Reworking a nanobody against a RES domain protein

The target is a RES domain-containing protein from Lujinxingiaceae: MHAFRLTDAKYASTAFDGEGARRFGGRWNHRGSAVAYTSESLALATLEQLVHVAAGIPLNNRVAIRVDIPPELPIRTILPDQLPEDWRRVDGLRALKTLGSEWLLSQESALLRVPSVIIPSEFNLLINPAHPDLERLHFHPPEPFEFDPRLLS

The starting binder is a nanobody (VHH): QVQLQESGGGLVQPGGSLRLSCAASGFTIDGFAMGWFRQAPGKEREFVAASISSVDSTNYADSVKGRFTISTDNAKNTVYLQMNSLNSGDTAVYYCAADRQDFYNEFYGKNPDYWGQGTQVTVSS

Folding the sequences together gives this model.
Amino acid sequence: MHAFRLTDAKYASTAFDGEGARRFGGRWNHRGSAVAYTSESLALATLEQLVHVAAGIPLNNRVAIRVDIPPELPIRTILPDQLPEDWRRVDGLRALKTLGSEWLLSQESALLRVPSVIIPSEFNLLINPAHPDLERLHFHPPEPFEFDPRLLS
Amino acid sequence: QVQLQESGGGLVQPGGSLRLSCAASGFTIDGFAMGWFRQAPGKEREFVAASISSVDSTNYADSVKGRFTISTDNAKNTVYLQMNSLNSGDTAVYYCAADRQDFYNEFYGKNPDYWGQGTQVTVSS
């Protein structure tokens, strides 16, 4: 199994320390706990970035980082039918932050597989940087990533 | 084309309040992490507050928690910093900043992409 993180090159060396999520929180974590966010495909990672970009703002200086996950590692999966009806709306964010934060504190796995709010039948993968199994993941070198120009017009 | 214009700075007595505004043009603020930084004379610029509206998240420097509140008005494309209980340590040039959001809601506020020109806040007895 593998996952991808698509990020600004200025953050490549710290892409998996989870510090941004610790400082500011994320969709699946309250502020205070480190977690790294990845997508199960580079195509999904691309779409996740595109939905947050205002028209005309450049998405330059991106890198893609592949993570290889040994098949024997435990992965907890949350399915869409286990989530509140409003999980894709702003009103549903508290429930998601709580679920992810409880998983982080439990230490039950290094990996949590969660539905994408953009494409709910596909998954993003959360990585707990504080989990002992983190050292069993293989992080590839960052590779320059260019969006197809037709995606940015 | 991206511009951030701060206003609302000035002279205020200790214990007083000010509200800073940051009007954004060239983009809509709901697609960005928006933040405030400050720089006192002879010191490095430091983080004050940030808001990431897409995940309903705010964060504050420890020195301003409980006294400062960041907020947004998407209809006016404006970010605010309400500053209460001001003391002499709050004297600085305050800068509005914007950073592109990661889809995973990681904040890139350590090195924001865009900066305003700054507005002076002076707290003096």

Residues are numbered sequentially along each chain, without an antibody numbering scheme. The site mixes nonpolar patches with charged side chains, many of them basic. The nanobody's first binding loop, CDR1, rests on target Ile57, while CDR2 gathers around target Phe24, near Arg23, Arg27 and Arg31. The long CDR3 covers the target's Tyr37, Ser39 and Glu48 and reaches its Arg5, Lys10 and Tyr11.

Every structure and every effect on binding described here is computed, and none has been measured. Each variant makes one substitution in the template, meaning the best design so far, and is compared with it.

Our model estimates that p.Gly31Asp, in CDR1, greatly diminishes binding. The original glycine only grazes target His52, and the variant cannot be placed on the target with confidence, so its contacts offer no explanation. Glycine fits tight spaces and unusual backbone shapes, and the loop may depend on either ability.

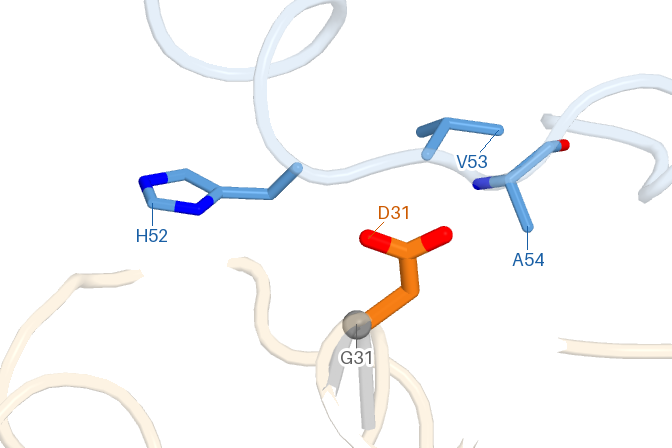
The p.Gly31Asp variant laid onto the template's pose near target His52, Val53 and Ala54, with the old residue in gray, the new one in orange and the target's residues in blue. Only one of the repeated predictions is pictured each time, with dashes for its possible hydrogen bonds; the text follows the consensus of the predictions, so the two can differ.

Bearing the p.Asp99Val substitution in CDR3, the nanobody is predicted to bind less strongly. Asp99 forms a salt bridge with target Lys10 and a hydrogen bond with target Tyr11. Valine's hydrocarbon side chain can do neither, which probably accounts for the loss, although the modelled complex is too uncertain to confirm it.

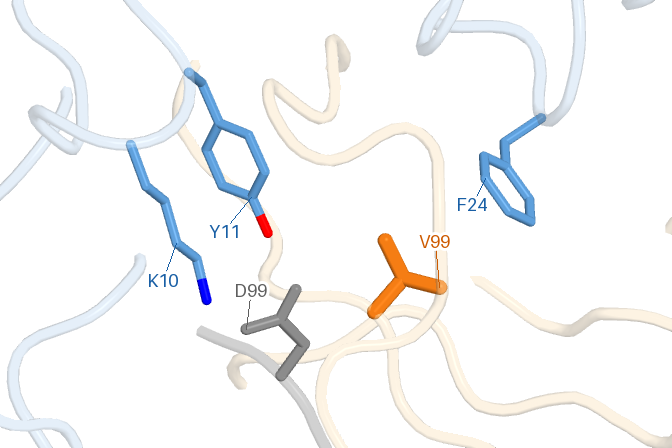
Substitution p.Asp99Val with target Lys10, Tyr11 and Phe24.

With p.Tyr114Asp, at the end of CDR3, the binder's predicted hold loosens sharply. Tyr114 just brushes target Ile57 and Pro58, and no reliable arrangement emerges for the aspartate variant. Such light contact does not explain so large a drop. The ring may instead help support the nanobody's own loop.

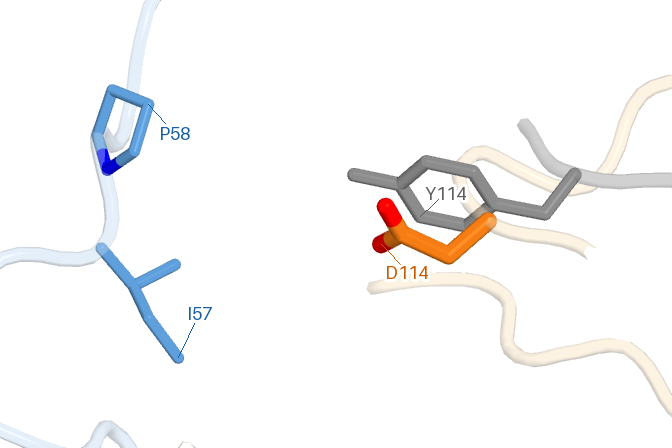
Substitution p.Tyr114Asp beside target Ile57 and Pro58.

By our model's estimate, p.Tyr108Asp in CDR3 greatly boosts binding. The tyrosine has no consistent partner on the target, whereas Asp108 hydrogen bonds through its backbone to target Arg23. Its neighbours adjust too. Binder Tyr104 gains packing against target Ala45 and Glu48, and binder Glu106 trades its salt bridge with target Arg5 for a hydrogen bond to the backbone of target Asp8. The benefit therefore seems to come from a better seating of the loop as a whole. This variant becomes the template.

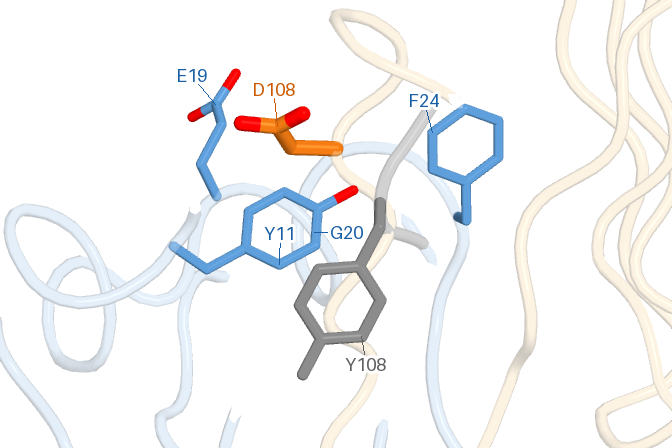
Substitution p.Tyr108Asp, with the old binder laid onto the new pose near target Tyr11, Glu19, Gly20 and Phe24.

Carrying p.Ser57Met in CDR2, the nanobody is expected to bind far less strongly. Binder Ser57 hydrogen bonds to the backbone of target Phe24, a job that suits a short side chain with a hydroxyl. Methionine lacks that group and needs more room. Either could be the trouble, but the model gives no trustworthy placement from which to tell.

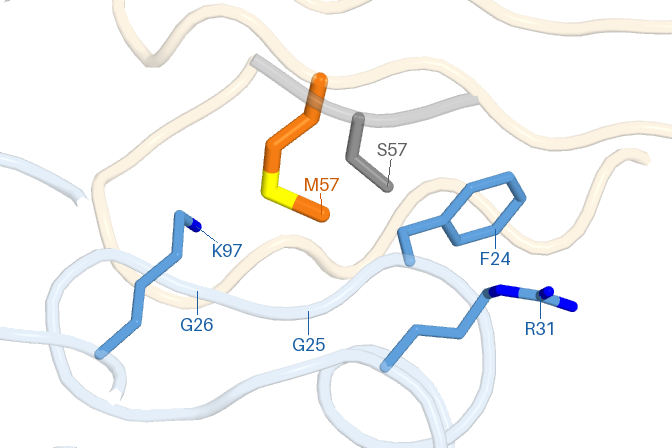
Substitution p.Ser57Met with target Phe24, Gly25, Gly26, Arg31 and Lys97.

With p.Asp99Tyr, the computed hold on the target becomes much looser. The salt bridge to target Lys10 and the hydrogen bond to target Tyr11 disappear, and the tyrosine finds no lasting contact in return. Binder Glu106 also lets go of target Thr7 and Asp8, and some new packing elsewhere does not compensate. Since both valine and tyrosine do worse than aspartate, the negative charge is probably what this position needs.

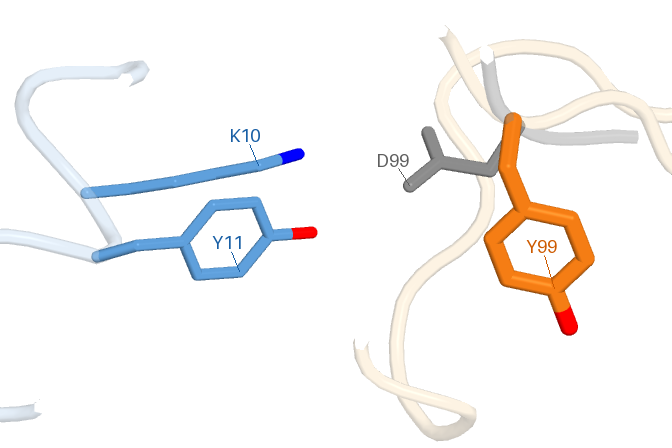
Substitution p.Asp99Tyr beside target Lys10 and Tyr11.

Our model estimates that p.Asn59His, in CDR2, diminishes binding. Asn59 hydrogen bonds to the backbone of target Arg23 and lies against target Phe24 and Arg31. Histidine stays on Phe24 and hydrogen bonds to Arg31, but the Arg23 bond goes, as does the bond from the backbone of binder Thr58 to Arg31. New salt bridges appear in CDR3, from Arg100 to target Asp8 and from Asp102 to target Arg62. The close fit around the smaller asparagine appears to be worth more than these additions.

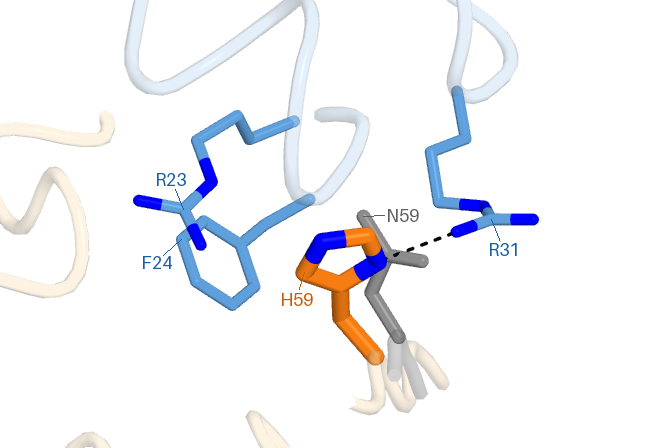
Substitution p.Asn59His with target Arg23, Phe24 and Arg31.

Bearing p.Asp102Glu in CDR3, the binder is predicted to attach less strongly. Asp102 hydrogen bonds to target Gln49, while glutamate, with the same charge and an extra carbon, merely leans on it. Binder Glu106 recovers its salt bridge with target Arg5, but binder Tyr104 loses its backbone bond to that arginine and its packing against target Ala45 and Glu48. The extra length seems to nudge the loop out of place.

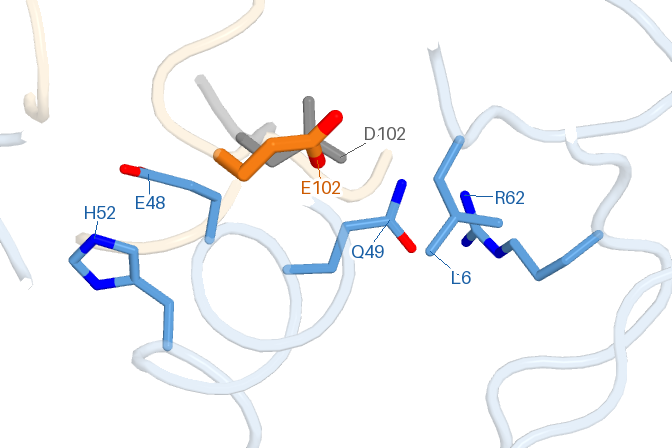
Substitution p.Asp102Glu among target Leu6, Glu48, Gln49, His52 and Arg62.

With p.Phe27Met in CDR1, the modelled hold is essentially unchanged. Phenylalanine sits against target Ile57, and methionine scarcely reaches it. That contact may contribute little, or another hydrophobic side chain may serve the loop about as well. The template keeps Phe27.

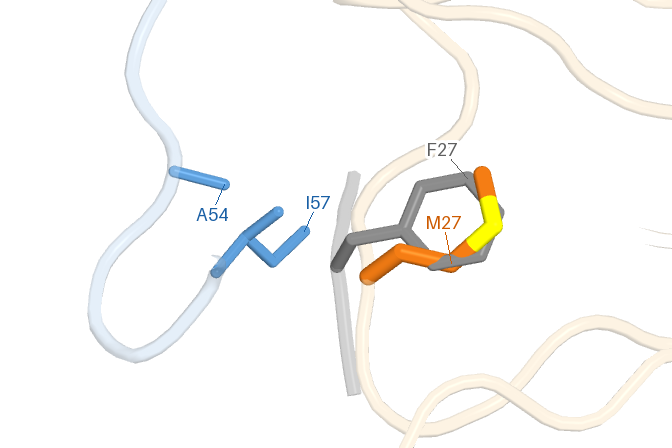
Substitution p.Phe27Met near target Ala54 and Ile57.

Our model suggests that p.Val55Ile, in CDR2, boosts binding. In the template, valine rests on target Gly26 and hydrogen bonds through its backbone to target Lys97. Isoleucine preserves both contacts and also packs against target Arg27. It keeps valine's branched shape while adding a carbon, which plausibly fills the space better, since even arginine offers a nonpolar stem to lean on. Ile55 joins Asp108 in the template.

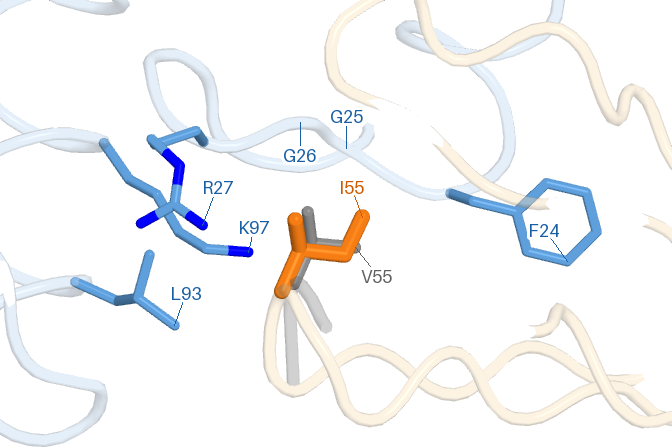
Substitution p.Val55Ile with target Phe24, Gly25, Gly26, Arg27, Leu93 and Lys97.

Carrying p.Asp113Gly in CDR3, the nanobody is predicted to bind with about the same strength. Asp113 forms a salt bridge with target Lys10 but also lies near the negative charge of target Asp8. Glycine retains only a faint touch on Lys10. Removing an attraction and a repulsion together may roughly cancel out, and the template stays as it is.

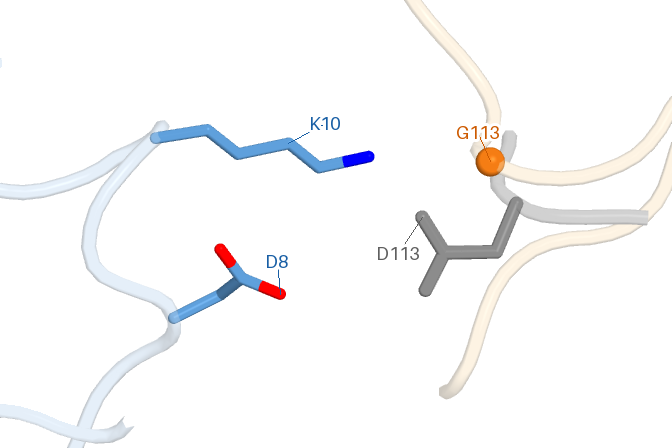
Substitution p.Asp113Gly beside target Asp8 and Lys10.

With p.Gly26Glu in CDR1, the binder's expected grip stays much the same. Both residues only skim target Ala55 and Ile57. The position appears to lie at the rim of the interface, where a charged side chain can remain in water at little cost or benefit. The substitution is not carried forward.

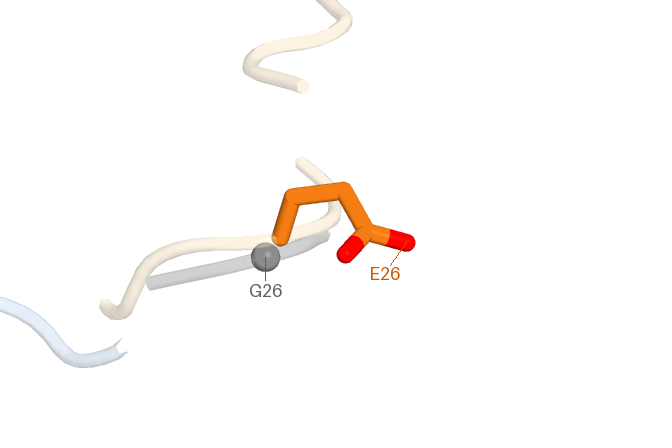
Substitution p.Gly26Glu, with no target residue close enough to be drawn.

Our model estimates that p.Ile52Leu, in CDR2, leaves binding about where it is. Either side chain packs against target Phe24. The two have the same size and differ in branching, so this contact seems to accept some variation in hydrophobic shape. Ile52 remains in the template.

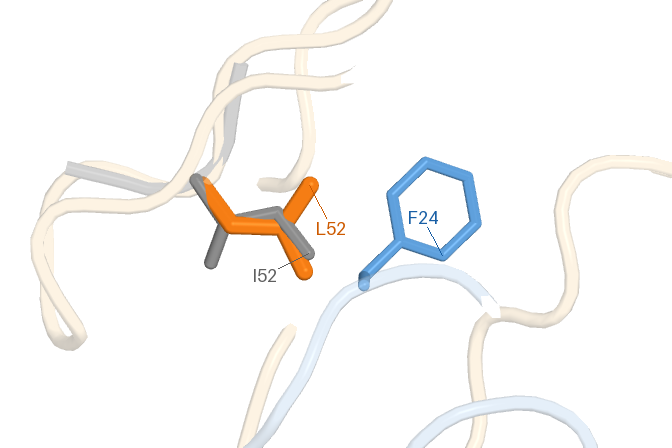
Substitution p.Ile52Leu next to target Phe24.

Bearing the p.Ala50Arg substitution in CDR2, the nanobody is computed to bind much more weakly. Alanine's methyl group sits against target Phe24, whereas arginine hardly engages the ring. Binder Phe47, in the framework, loses its own contact with Phe24, and binder Asn59 loses its bond to target Arg23 and its packing on target Arg31. CDR3 picks up contacts without making up the difference. A long, charged side chain probably disrupts the snug nonpolar pocket that the nanobody offers Phe24.

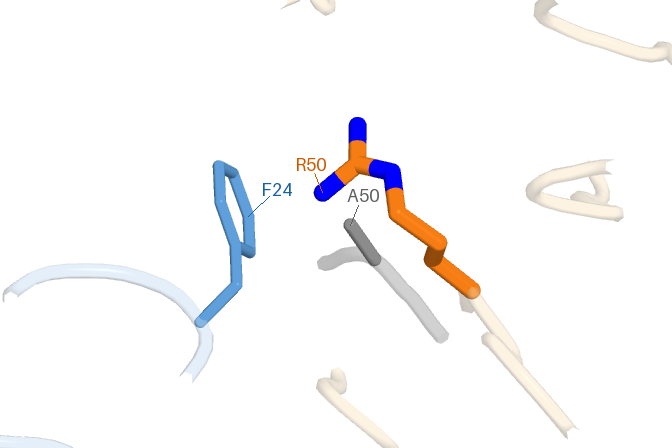
Substitution p.Ala50Arg next to target Phe24.

With p.Asn105Pro in CDR3, the predicted hold hardly changes. Proline lies against target Ala21 and Tyr37 just as asparagine does, although neighbouring binder Tyr104 loses its backbone hydrogen bond to target Arg5. The loop apparently tolerates proline's restricted backbone without profiting from it, and Asn105 is retained.

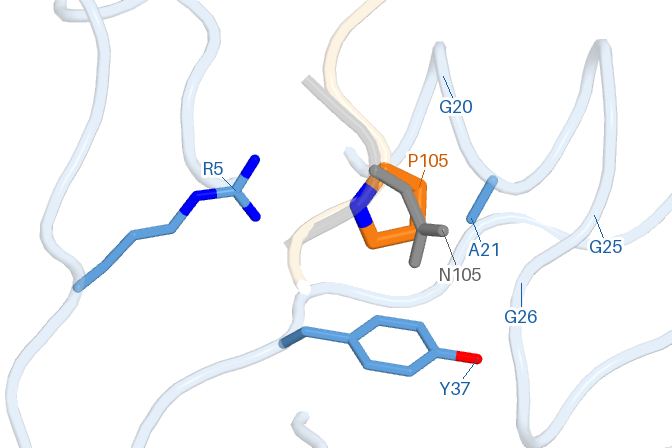
Substitution p.Asn105Pro among target Arg5, Gly20, Ala21, Gly25, Gly26 and Tyr37.

By our model's estimate, p.Ile55Ser sharply diminishes binding. Isoleucine's packing on target Gly26 and Arg27 and its backbone bond to target Lys97 give way to glancing contact with Phe24 and Lys97. Farther off, binder Asn59 stops packing against target Arg31, and binder Tyr104 against target Ala45 and Glu48. Isoleucine outperforms both valine and the small, polar serine, which suggests that nonpolar bulk here steadies the wider interface.

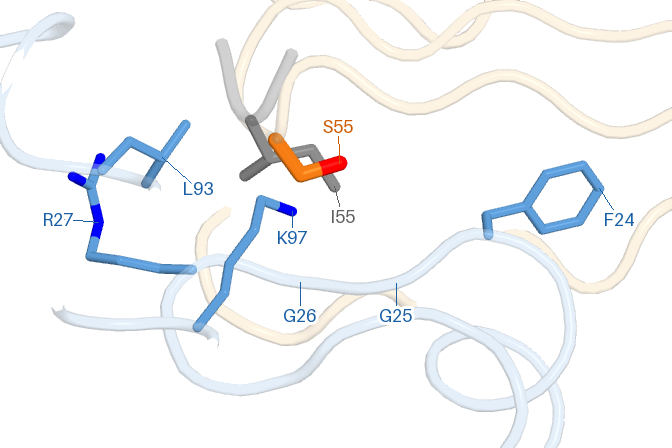
Substitution p.Ile55Ser with target Phe24, Gly25, Gly26, Arg27, Leu93 and Lys97.

Carrying p.Glu106Asp in CDR3, the nanobody is predicted to bind more strongly. Glutamate hydrogen bonds to the target's Thr7 and Asp8 backbone and rests against Thr7 and Tyr11. Aspartate keeps the Thr7 bond and the Tyr11 packing, gives up the rest, and forms a salt bridge with target Arg5. Glutamate can make that bridge too, but in the earlier designs where it does, binder Tyr104 is less fully packed. The shorter acid may allow both at once. Asp106 enters the template.

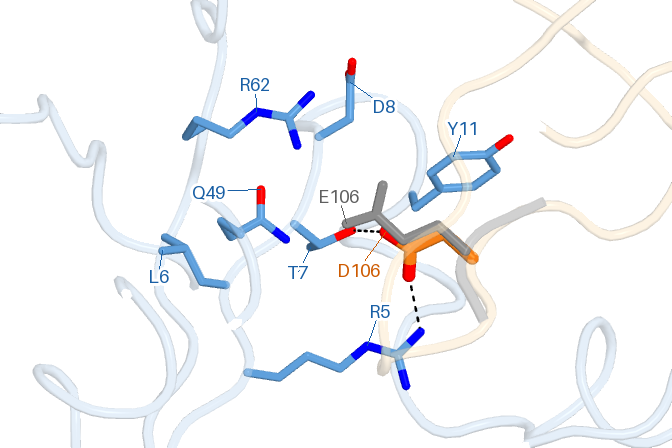
Substitution p.Glu106Asp with target residues including Arg5, Thr7, Asp8 and Tyr11.

With p.Tyr104Glu in CDR3, the modelled hold loosens. Tyr104 nestles among the target's Arg5, Tyr37, Thr38, Ala45 and Glu48, with a hydrogen bond to Ser39 and a backbone bond to Arg5. Glutamate exchanges all this for a salt bridge with target Arg27, and binder Phe103 also loses its packing on target Trp28. A charge pair seems a poor replacement for a broad ring with a well-placed hydroxyl, even on a site rich in arginine. Tyr104 stays.

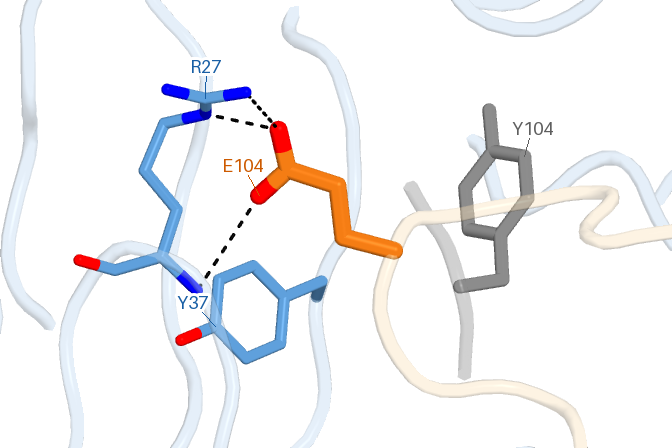
Substitution p.Tyr104Glu, with the old binder laid onto the new pose near target Arg27 and Tyr37.

The best design overall combines p.Val55Ile, p.Glu106Asp and p.Tyr108Asp. It is predicted to bind far better than the starting nanobody, and its interface is modelled with confidence.

Its sequence is: QVQLQESGGGLVQPGGSLRLSCAASGFTIDGFAMGWFRQAPGKEREFVAASISSIDSTNYADSVKGRFTISTDNAKNTVYLQMNSLNSGDTAVYYCAADRQDFYNDFDGKNPDYWGQGTQVTVSS

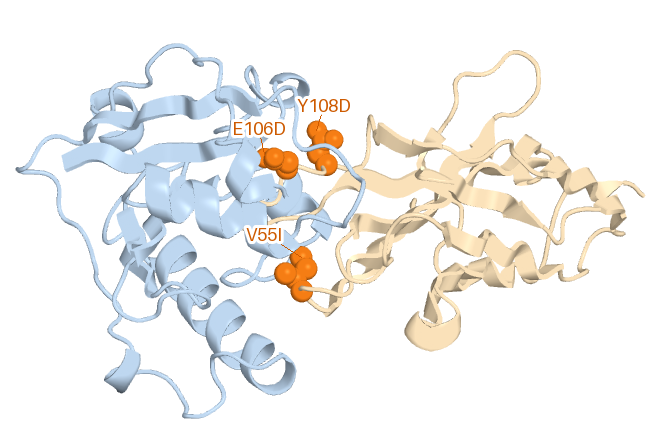
The whole final complex, with the target in pale blue, the binder in pale orange and the side chains that differ from the start as orange spheres.

Against this target, the predictions favor a binder that surrounds the target's Phe24 with close-fitting nonpolar side chains. On the nanobody, that means a small alanine at 50, isoleucine or leucine at 52, and the rings of Phe47 and Phe107, though those two are untested. Nearby, the preference is for short polar residues, Ser57 and Asn59, that hydrogen bond to the target's backbone, and for a branched hydrophobic side chain at 55, with isoleucine the best of those tried.

In CDR3, the predictions favor tyrosine at 104 over an acid, and aspartates in specific places: at 99 for target Lys10 and Tyr11, at 102 for target Gln49, at 106 for target Arg5 and Thr7, and at 108, where the backbone meets target Arg23. Reach appears to matter along with charge, since aspartate beats glutamate at both 102 and 106.

Binder positions 26, 27, 105 and 113 accept the substitutions tried with little predicted effect. The changes to avoid, according to the model, are long side chains at 50 or 57, a small polar one at 55, and loss of the acid at 99. It also disfavors aspartate in place of Gly31 or Tyr114, so light contact with the target is no assurance that a position is free to change.